Student: The target is an RNase H-like domain-containing reverse transcriptase protein from Austropuccinia psidii MF-1, possibly just one domain. Its site combines helices, loops and a short strand, with aromatic and basic side chains.

Target sequence: MTVERVKAFESLRQAWTTAPLLLIPDFKFPFKLYIDASGDGLGPALHQAQIINYKPVEEPICFISRQIKPTEARFGDSQMECLCLVWAFEKVSYFLERCVFEVITDCTSVKSLLNMKTLNRNMLRWQKAIQEYRGNMTIVHKIQMD

Starting 67-residue minibinder: SKEEAFMSILENAIFLGELIQGLQEDMAKDAEEGQDEEEKESDRRLLMLMIRWLIQYLEMMIEILQQ

In silico complex, binder last:
């Protein structure tokens, strides 16, 4: 084990034991899945809104990310948002399968995909994957804030 | 009540344990299918976060018992 790998492990352990107080998830409250995709990568975020002292408090739970694969580089913005959602489901499926959640997106691509009648192979696969969560999912279009 | 708060946290901890087990099983299957290194690292980070939450639930339950 190299000195650099040992140092990285100790830094992770230190951060884990001394991290600032975060909102601890309460599985009785719904989750919010924020969709964020760019030409370089996918970066969805999972949040939860809880009621604390009779007020809503929303904080992030986790962030996951990956780089775009070469086969994905030519996708348009709409396809990238849909890909981001499907990938997020694959990574946090154990949370989302048994929980109620909202999907927060700043475009209409996901709603359009769910309503399309003519789909290519990728879009059909994505539509099916998203529909598996239809019973516990609500799609919310956020107003873009500049 | 203290009992209701304790049981609520315990229920969350049990549910989280089931999610951890499921993630570990998926990680094992994905490794057999040739998962890339970036996806492996993402799964490991998620697992560590879930374990941290479990420890926090335990700490909260202990705190209730000390009241």
């Amino acid at each position: 084990m190299t000195v650099e790998r040992v140092k990285a492990f100790e830094s992770l352990r230190q951060a884990w034991t001394t991290a600032p107080l975060l909102l601890i998830p309460d599985f009785k409250f719904p989750f919010k899945l924020y969709i964020d995709a760019s030409g370089d990568g996918l970066g969805p975020a999972l949040h939860q809104a809880q009621i604390i002292n009779y007020k809503p408090v929303e904080e992030p739970i986790c962030f996951i990310s990956r780089q775009i694969k070469p086969t994905e580089a030519r996708f348009g913005d709409s396809q990238m948002e849909c890909l981001c959602l499907v990938w997020a489901f694959e990574k946090v499926s154990y949370f989302l399968e048994r929980c109620v959640f909202e999907v927060i997106t700043d475009c209409t691509s996901v709603k359009s995909l769910l309503n399309m009648k003519t789909l290519n192979r990728n879009m059909l696969r994505w539509q099916k994957a998203i529909q598996e969560y239809r019973g516990n999912m609500t799609i919310v279009h956020k107003i873009q804030m500049d | 009540s203290k009992e209701e708060a304790f049981m609520s946290i315990l229920e969350n901890a049990i549910f989280l344990g089931e999610l951890i087990q499921g993630l570990q099983e998926d990680m094992a299957k994905d490794a057999e299918e040739g998962q890339d290194e970036e996806e492996k690292e993402s799964d490991r980070r998620l697992l560590m976060l879930m374990i941290r939450w479990l420890i926090q639930y335990l700490e909260m339950m202990i705190e209730i018992l000390q009241q």

Tutor: All the structures and outcomes we discuss are computed predictions, and none is a measurement.

Student: The first step is Asp30Arg, in binder helix 1, where the aspartate makes no lasting contact with the target.

Tutor: It scores about level with the start, which stays the best design so far. Arg30 sits near target Lys91, a like charge that probably offers it little.

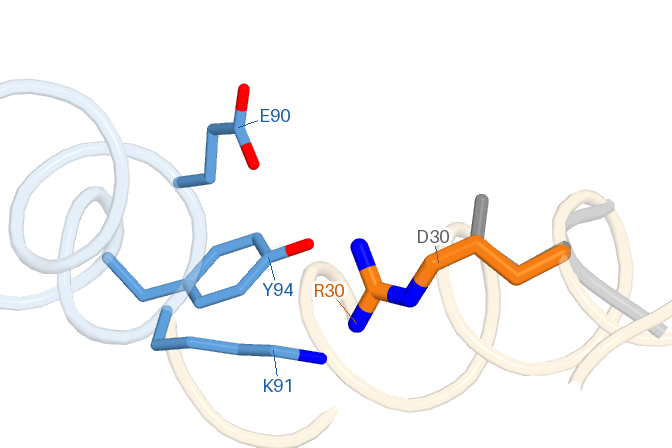
Asp30Arg near target Glu90, Lys91 and Tyr94, with the old side chain gray, the new one orange and target residues blue. Only one of the repeated predictions is pictured each time, with dashes for its possible hydrogen bonds; a bond that most other predictions lack is treated as absent in the text.

Student: Next come Phe15Asp, Gln35Tyr and Asp43Asn. Phe15 rests against target Phe27 and Arg98. Gln35, in the binder's loop, grazes target Lys91, with which Asp43 forms a salt bridge.

Tutor: That is a predicted loss, and the binder's placement becomes uncertain. Removing either the ring or the salt bridge could be responsible.

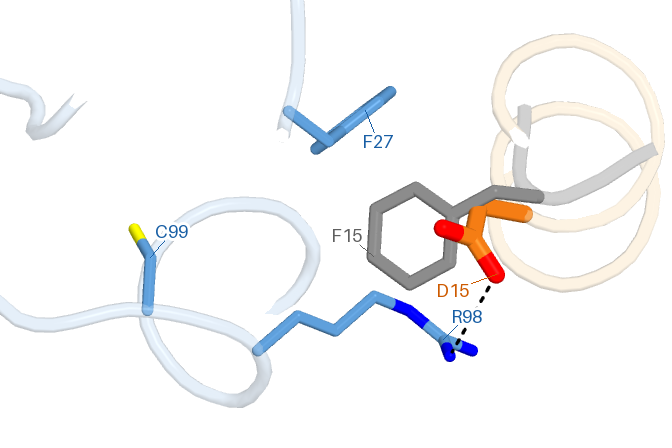
Phe15Asp beside target Phe27 and Arg98.

Student: What about Asn12Gly, Glu18Asp and Ser42Lys? Asn12 hydrogen-bonds to target Asp26 and the Phe27 backbone, Glu18 pairs with target Arg98, and Ser42 skims target Ile64 and Ser65.

Tutor: The variant scores far below the start, with no reliable arrangement to inspect. Glycine cannot make asparagine's side-chain bonds and may loosen the helix, though the other substitutions could contribute.

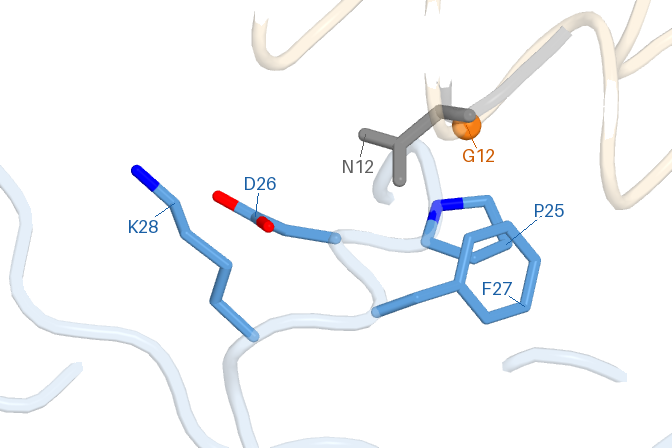
Asn12Gly beside target Asp26, Phe27 and Lys28.

Student: In helix 2, take Glu39Pro and Arg52Val. Glu39 brushes target Arg66, Lys69 and Lys91, while Arg52 lies against target Trp16.

Tutor: Essentially unchanged, so neither is kept. Val52 still meets Trp16, and Pro39 has no stable partner. The salt bridges to target Arg98 and Lys91 and a hydrogen bond to Tyr94 disappear, perhaps offset by new packing from binder Leu19 and Ser42.

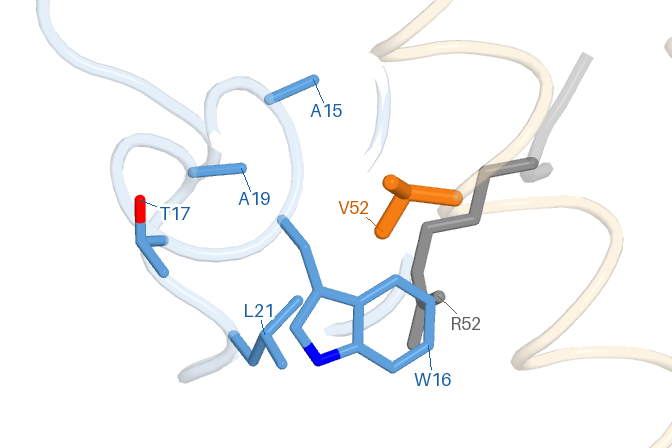
Arg52Val near target Trp16, Thr17 and Leu21.

Student: And Ser8Trp, Asn12Met and Asp26Lys? The original residues hydrogen-bond to the target: Ser8 to Lys28, Asn12 to Asp26 and Phe27, and the binder's own Asp26 to Tyr94.

Tutor: A large predicted loss, leaving the new contacts unclear. Bulkier replacements plausibly disrupt those bonds, but no single substitution can be blamed.

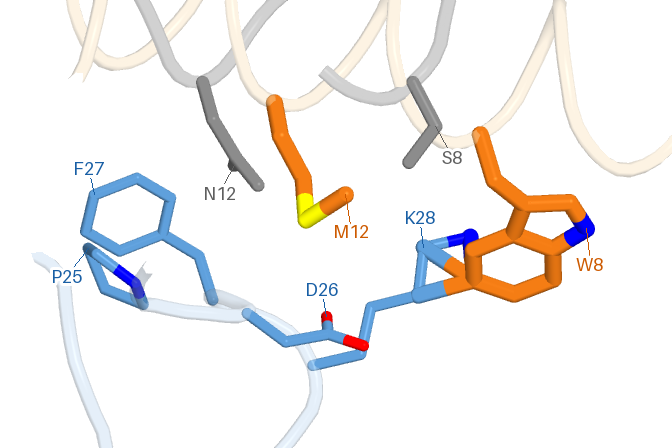
Asn12Met and Ser8Trp beside target Asp26, Phe27 and Lys28.

Student: How do Ser8Leu, Leu16Lys and Leu49Phe fare? Ser8 bonds to target Lys28, Leu16 touches target Phe27, and Leu49 meets target Cys62.

Tutor: Together they score far below the start, and the fit is uncertain. One possible cost is putting lysine's charge where leucine covered a nonpolar surface.

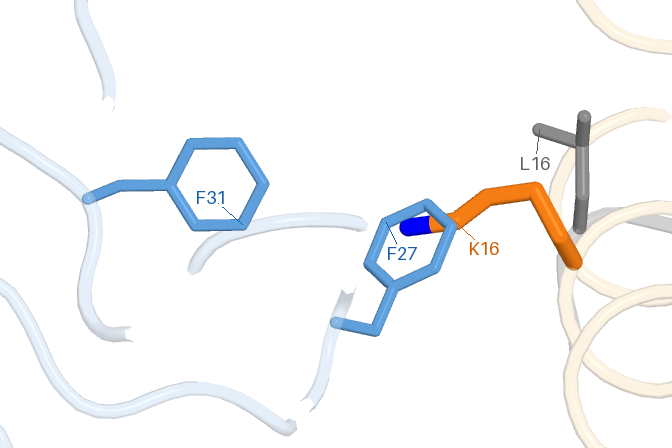
Leu16Lys, overlaid on the earlier design's pose, near target Phe27 and Phe31.

Student: Consider Glu39Tyr, Ile51Asp and Arg52Phe. Glu39 skirts target Arg66, Lys69 and Lys91, Ile51 has no regular partner, and Arg52 meets target Trp16.

Tutor: It is roughly a tie, so the start stays. Tyr39 rests on target Lys91 and adds a backbone hydrogen bond, while Phe52 reaches target Leu12 and Trp16. The contacts don't explain why these additions bring no gain.

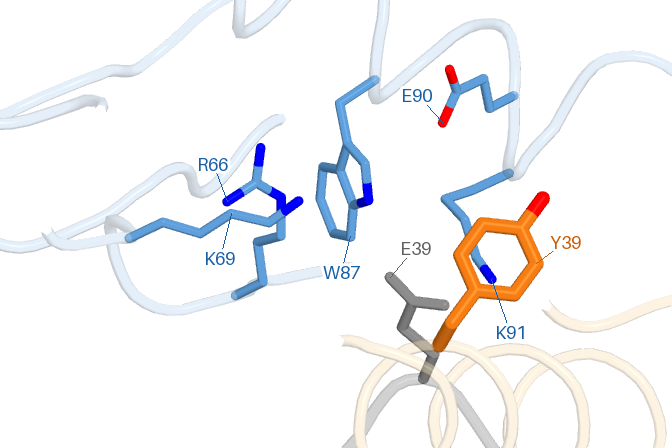
Glu39Tyr near target Arg66, Trp87 and Lys91.

Student: Now Leu19Val and Tyr57Arg. Leu19 nestles among target Phe27, Tyr94 and Phe95. Tyr57 leans on target Ile24 and hydrogen-bonds to the Pro25 backbone.

Tutor: The predicted loss is large, without a trustworthy complex. Valine may be too short for the aromatic cluster, and arginine may poorly replace a ring that both packs and bonds.

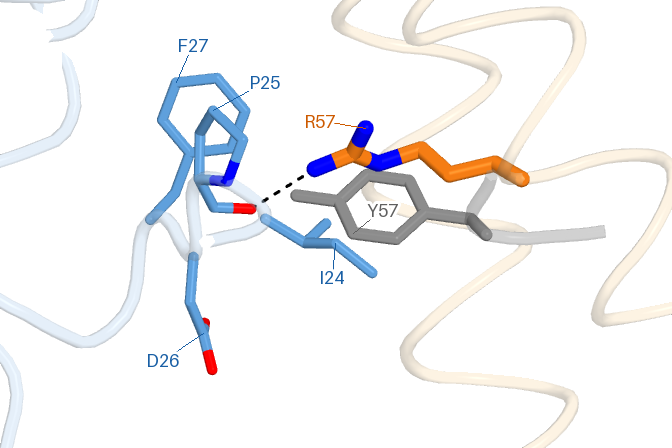
Tyr57Arg beside target Ile24 and Pro25.

Student: What of Leu19Met, Leu23Tyr and Trp53Gly? Leu19 occupies that cluster, Leu23 grazes target Tyr94, and Trp53 covers target Pro25, Ile61 and Phe95.

Tutor: This scores below the start, with the binder's position unresolved. Glycine probably leaves a gap where the large ring sat, though its effect isn't isolated.

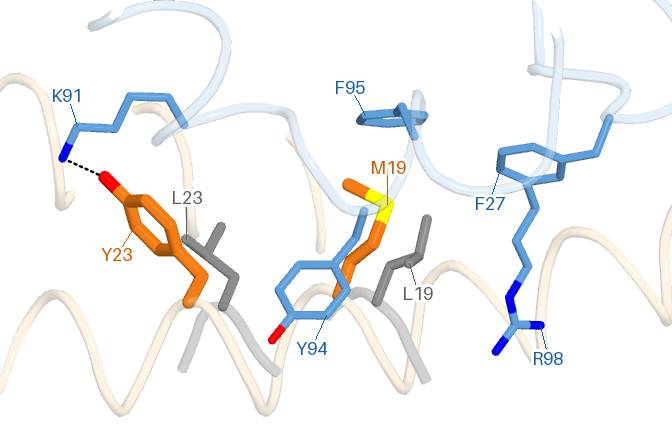
Leu19Met and Leu23Tyr near target Phe27, Tyr94 and Phe95.

Student: Then Phe15Trp and Asp26Asn? Phe15 contacts target Phe27 and Arg98, and binder Asp26 hydrogen-bonds to target Tyr94.

Tutor: The pair brings a predicted loss and no dependable contacts. Tryptophan may be too bulky here, or neutral asparagine a poorer partner for the tyrosine hydroxyl.

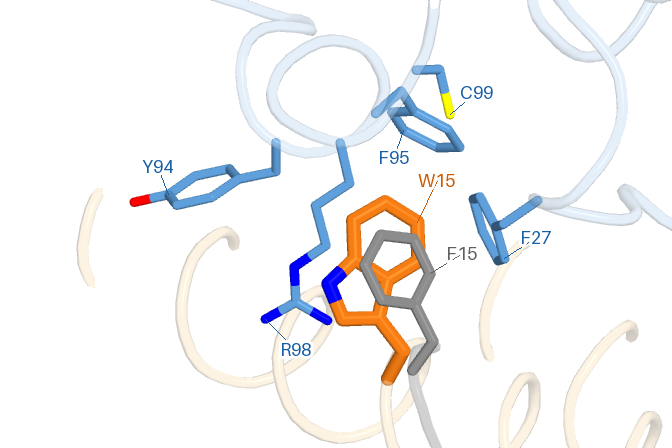
Phe15Trp near target Phe27, Tyr94 and Arg98.

Student: Next are Leu46Val and Tyr57His. Leu46 touches target Phe95, while Tyr57 engages target Ile24 and Pro25.

Tutor: They score far below the start, and the arrangement is doubtful. Both replacements are shorter and may fail to reach those partners.

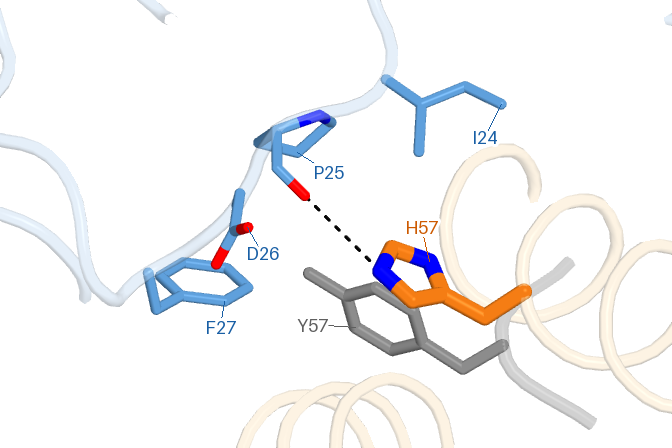
Tyr57His beside target Ile24 and Pro25.

Student: How about Ser42Val, in helix 2? The serine only skims target Ile64 and Ser65.

Tutor: A large predicted gain makes this the best design so far. Val42 tucks against target Ile64, Trp87 and Lys91, suggesting a niche suited to a small nonpolar group. Binder Glu39 also gains salt bridges to target Arg66 and Lys91 and a hydrogen bond to Trp87, although binder Leu46 leaves target Phe95.

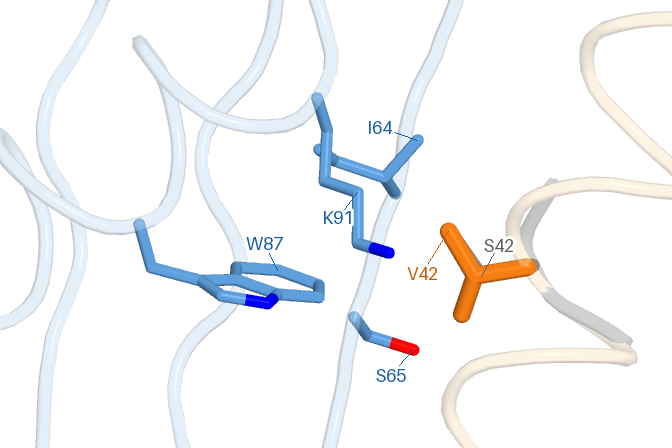
Ser42Val among target Ile64, Trp87 and Lys91.

Student: On that design, what does Arg45Met do? Arg45 has no consistent target contact.

Tutor: Little changes, and it isn't kept. Met45 merely brushes target Phe63 and Ile64, probably too lightly to matter.

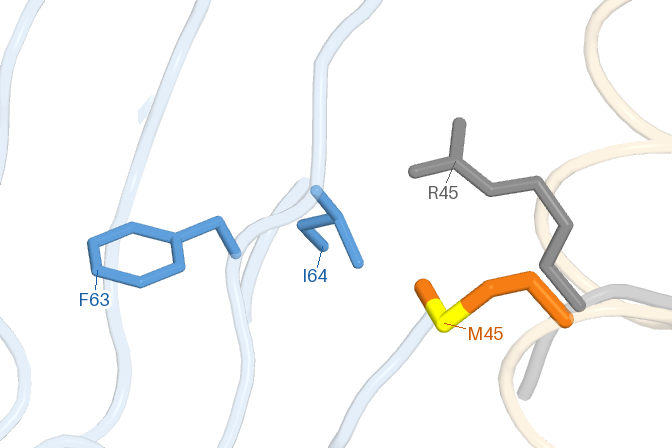
Arg45Met near target Phe63 and Ile64.

Student: Take Leu16Met with Trp53Tyr. Leu16 lies on target Phe27, and Trp53 on target Pro25, Ile61 and Phe95.

Tutor: This scores above the best design so far, and both carry forward. Met16 keeps the Phe27 contact. Tyr53 fits among target Leu21, Ile24, Pro25 and Ile61 and hydrogen-bonds to the Ile61 backbone. That added bond may help, though the substitutions' effects can't be separated.

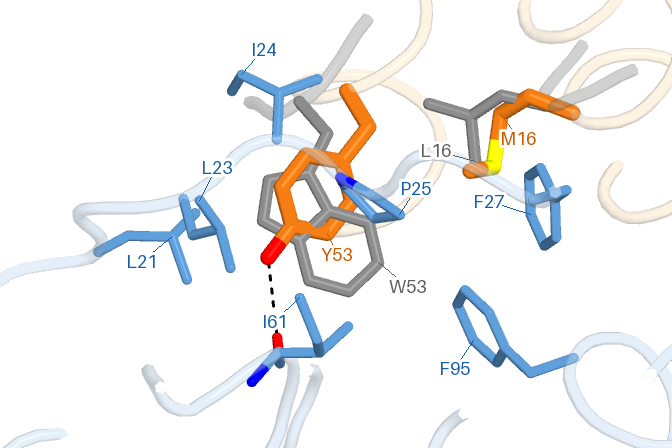
Trp53Tyr and Leu16Met near target Ile24, Pro25, Phe27 and Ile61.

Student: And Phe15Ile, Asp30Arg and Arg45Gln? Phe15 now rests on target Phe27, while Asp30 and Arg45 lack lasting partners.

Tutor: That is a predicted gain, so all three are kept. Ile15 meets target Phe27 and Arg98, and Gln45 target Arg13 and Thr17. Arg30 hydrogen-bonds to target Tyr94 and the Glu90 backbone, despite nearby Lys91. Binder Glu38 gains a salt bridge to Arg13, perhaps eased by removing the positive charge at position 45. Asp30Arg alone was neutral, so any benefit from it seems to depend on context.

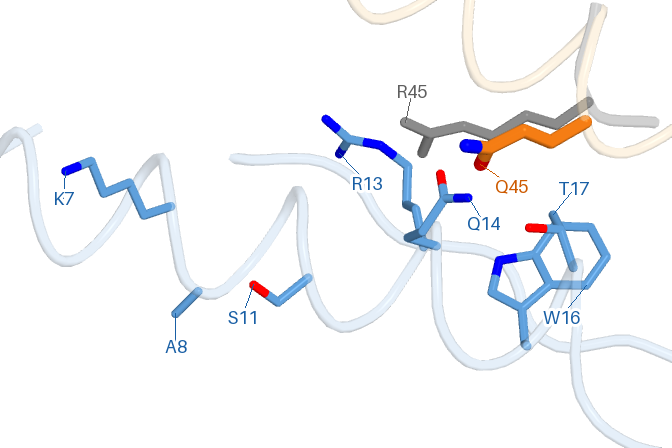
Arg45Gln near target Arg13, Trp16 and Thr17.

Student: What about Met16His, where methionine lies against target Phe27?

Tutor: It scores below the best design so far. His16 hardly reaches Phe27, and binder Asn12 loses its packing there too. That ring seems to prefer a nonpolar neighbor, consistent with the earlier lysine variant.

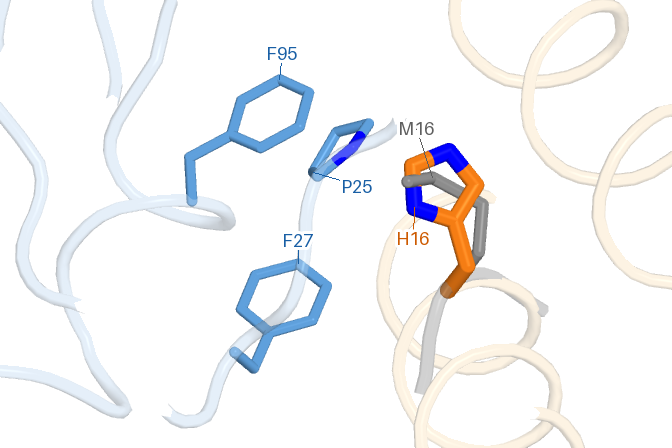
Met16His near target Pro25, Phe27 and Phe95.

Student: And Glu38Gln? Glu38 forms a salt bridge with target Arg13, touches Arg66 and hydrogen-bonds to Gln67.

Tutor: The two score about alike, so glutamate stays. Gln38 loses Arg13 but retains Arg66 and Gln67, suggesting that this salt bridge adds little.

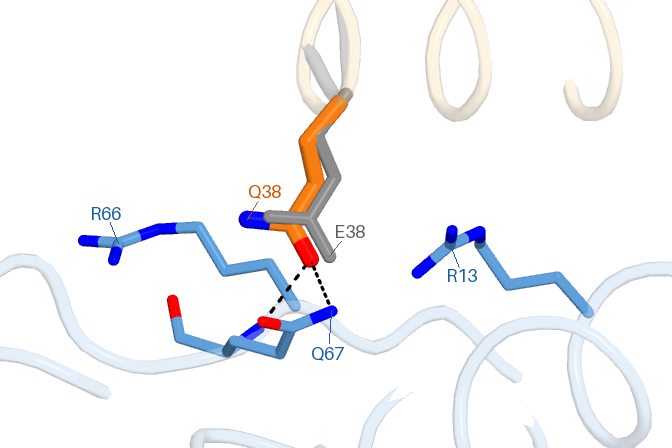
Glu38Gln beside target Arg13, Arg66 and Gln67.

Student: Which design is best overall?

Tutor: The one carrying Phe15Ile, Leu16Met, Asp30Arg, Ser42Val, Arg45Gln and Trp53Tyr. It scores far above the start, with a confidently predicted interface.

Final sequence: SKEEAFMSILENAIIMGELIQGLQEDMAKRAEEGQDEEEKEVDRQLLMLMIRYLIQYLEMMIEILQQ

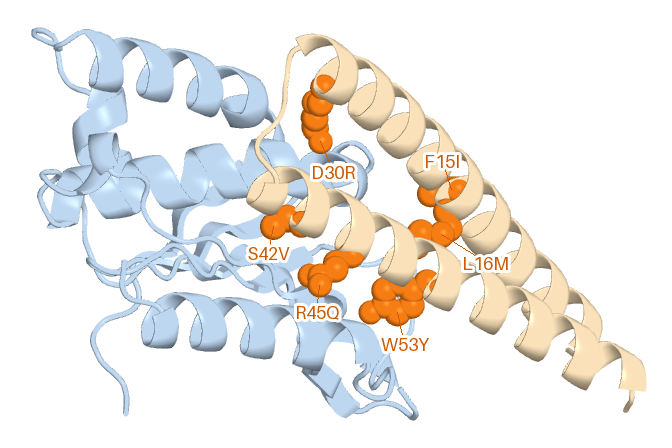
The final complex, with the target pale blue, the binder pale orange and side chains that differ from the start as orange spheres.

Student: So what does this target want from a binder?

Tutor: In helix 1, the predictions favor nonpolar side chains at 15, 16 and 19 around target Phe27, flanked by polar partners: Ser8 and Asn12 for that target loop, Glu18 for target Arg98, and binder Asp26 for target Tyr94. In helix 2, the clearest preference is valine at 42, against target Ile64 and Trp87. The favored design also has acids at 39 and 43 facing target Lys91, and tyrosines at 53 and 57 that both pack and hydrogen-bond to the target backbone.

The predictions disfavor histidine at 16. They also argue against lysine there, replacing Asn12 or Tyr57, and removing the ring at 53, although those warnings come from combined substitutions and are less certain.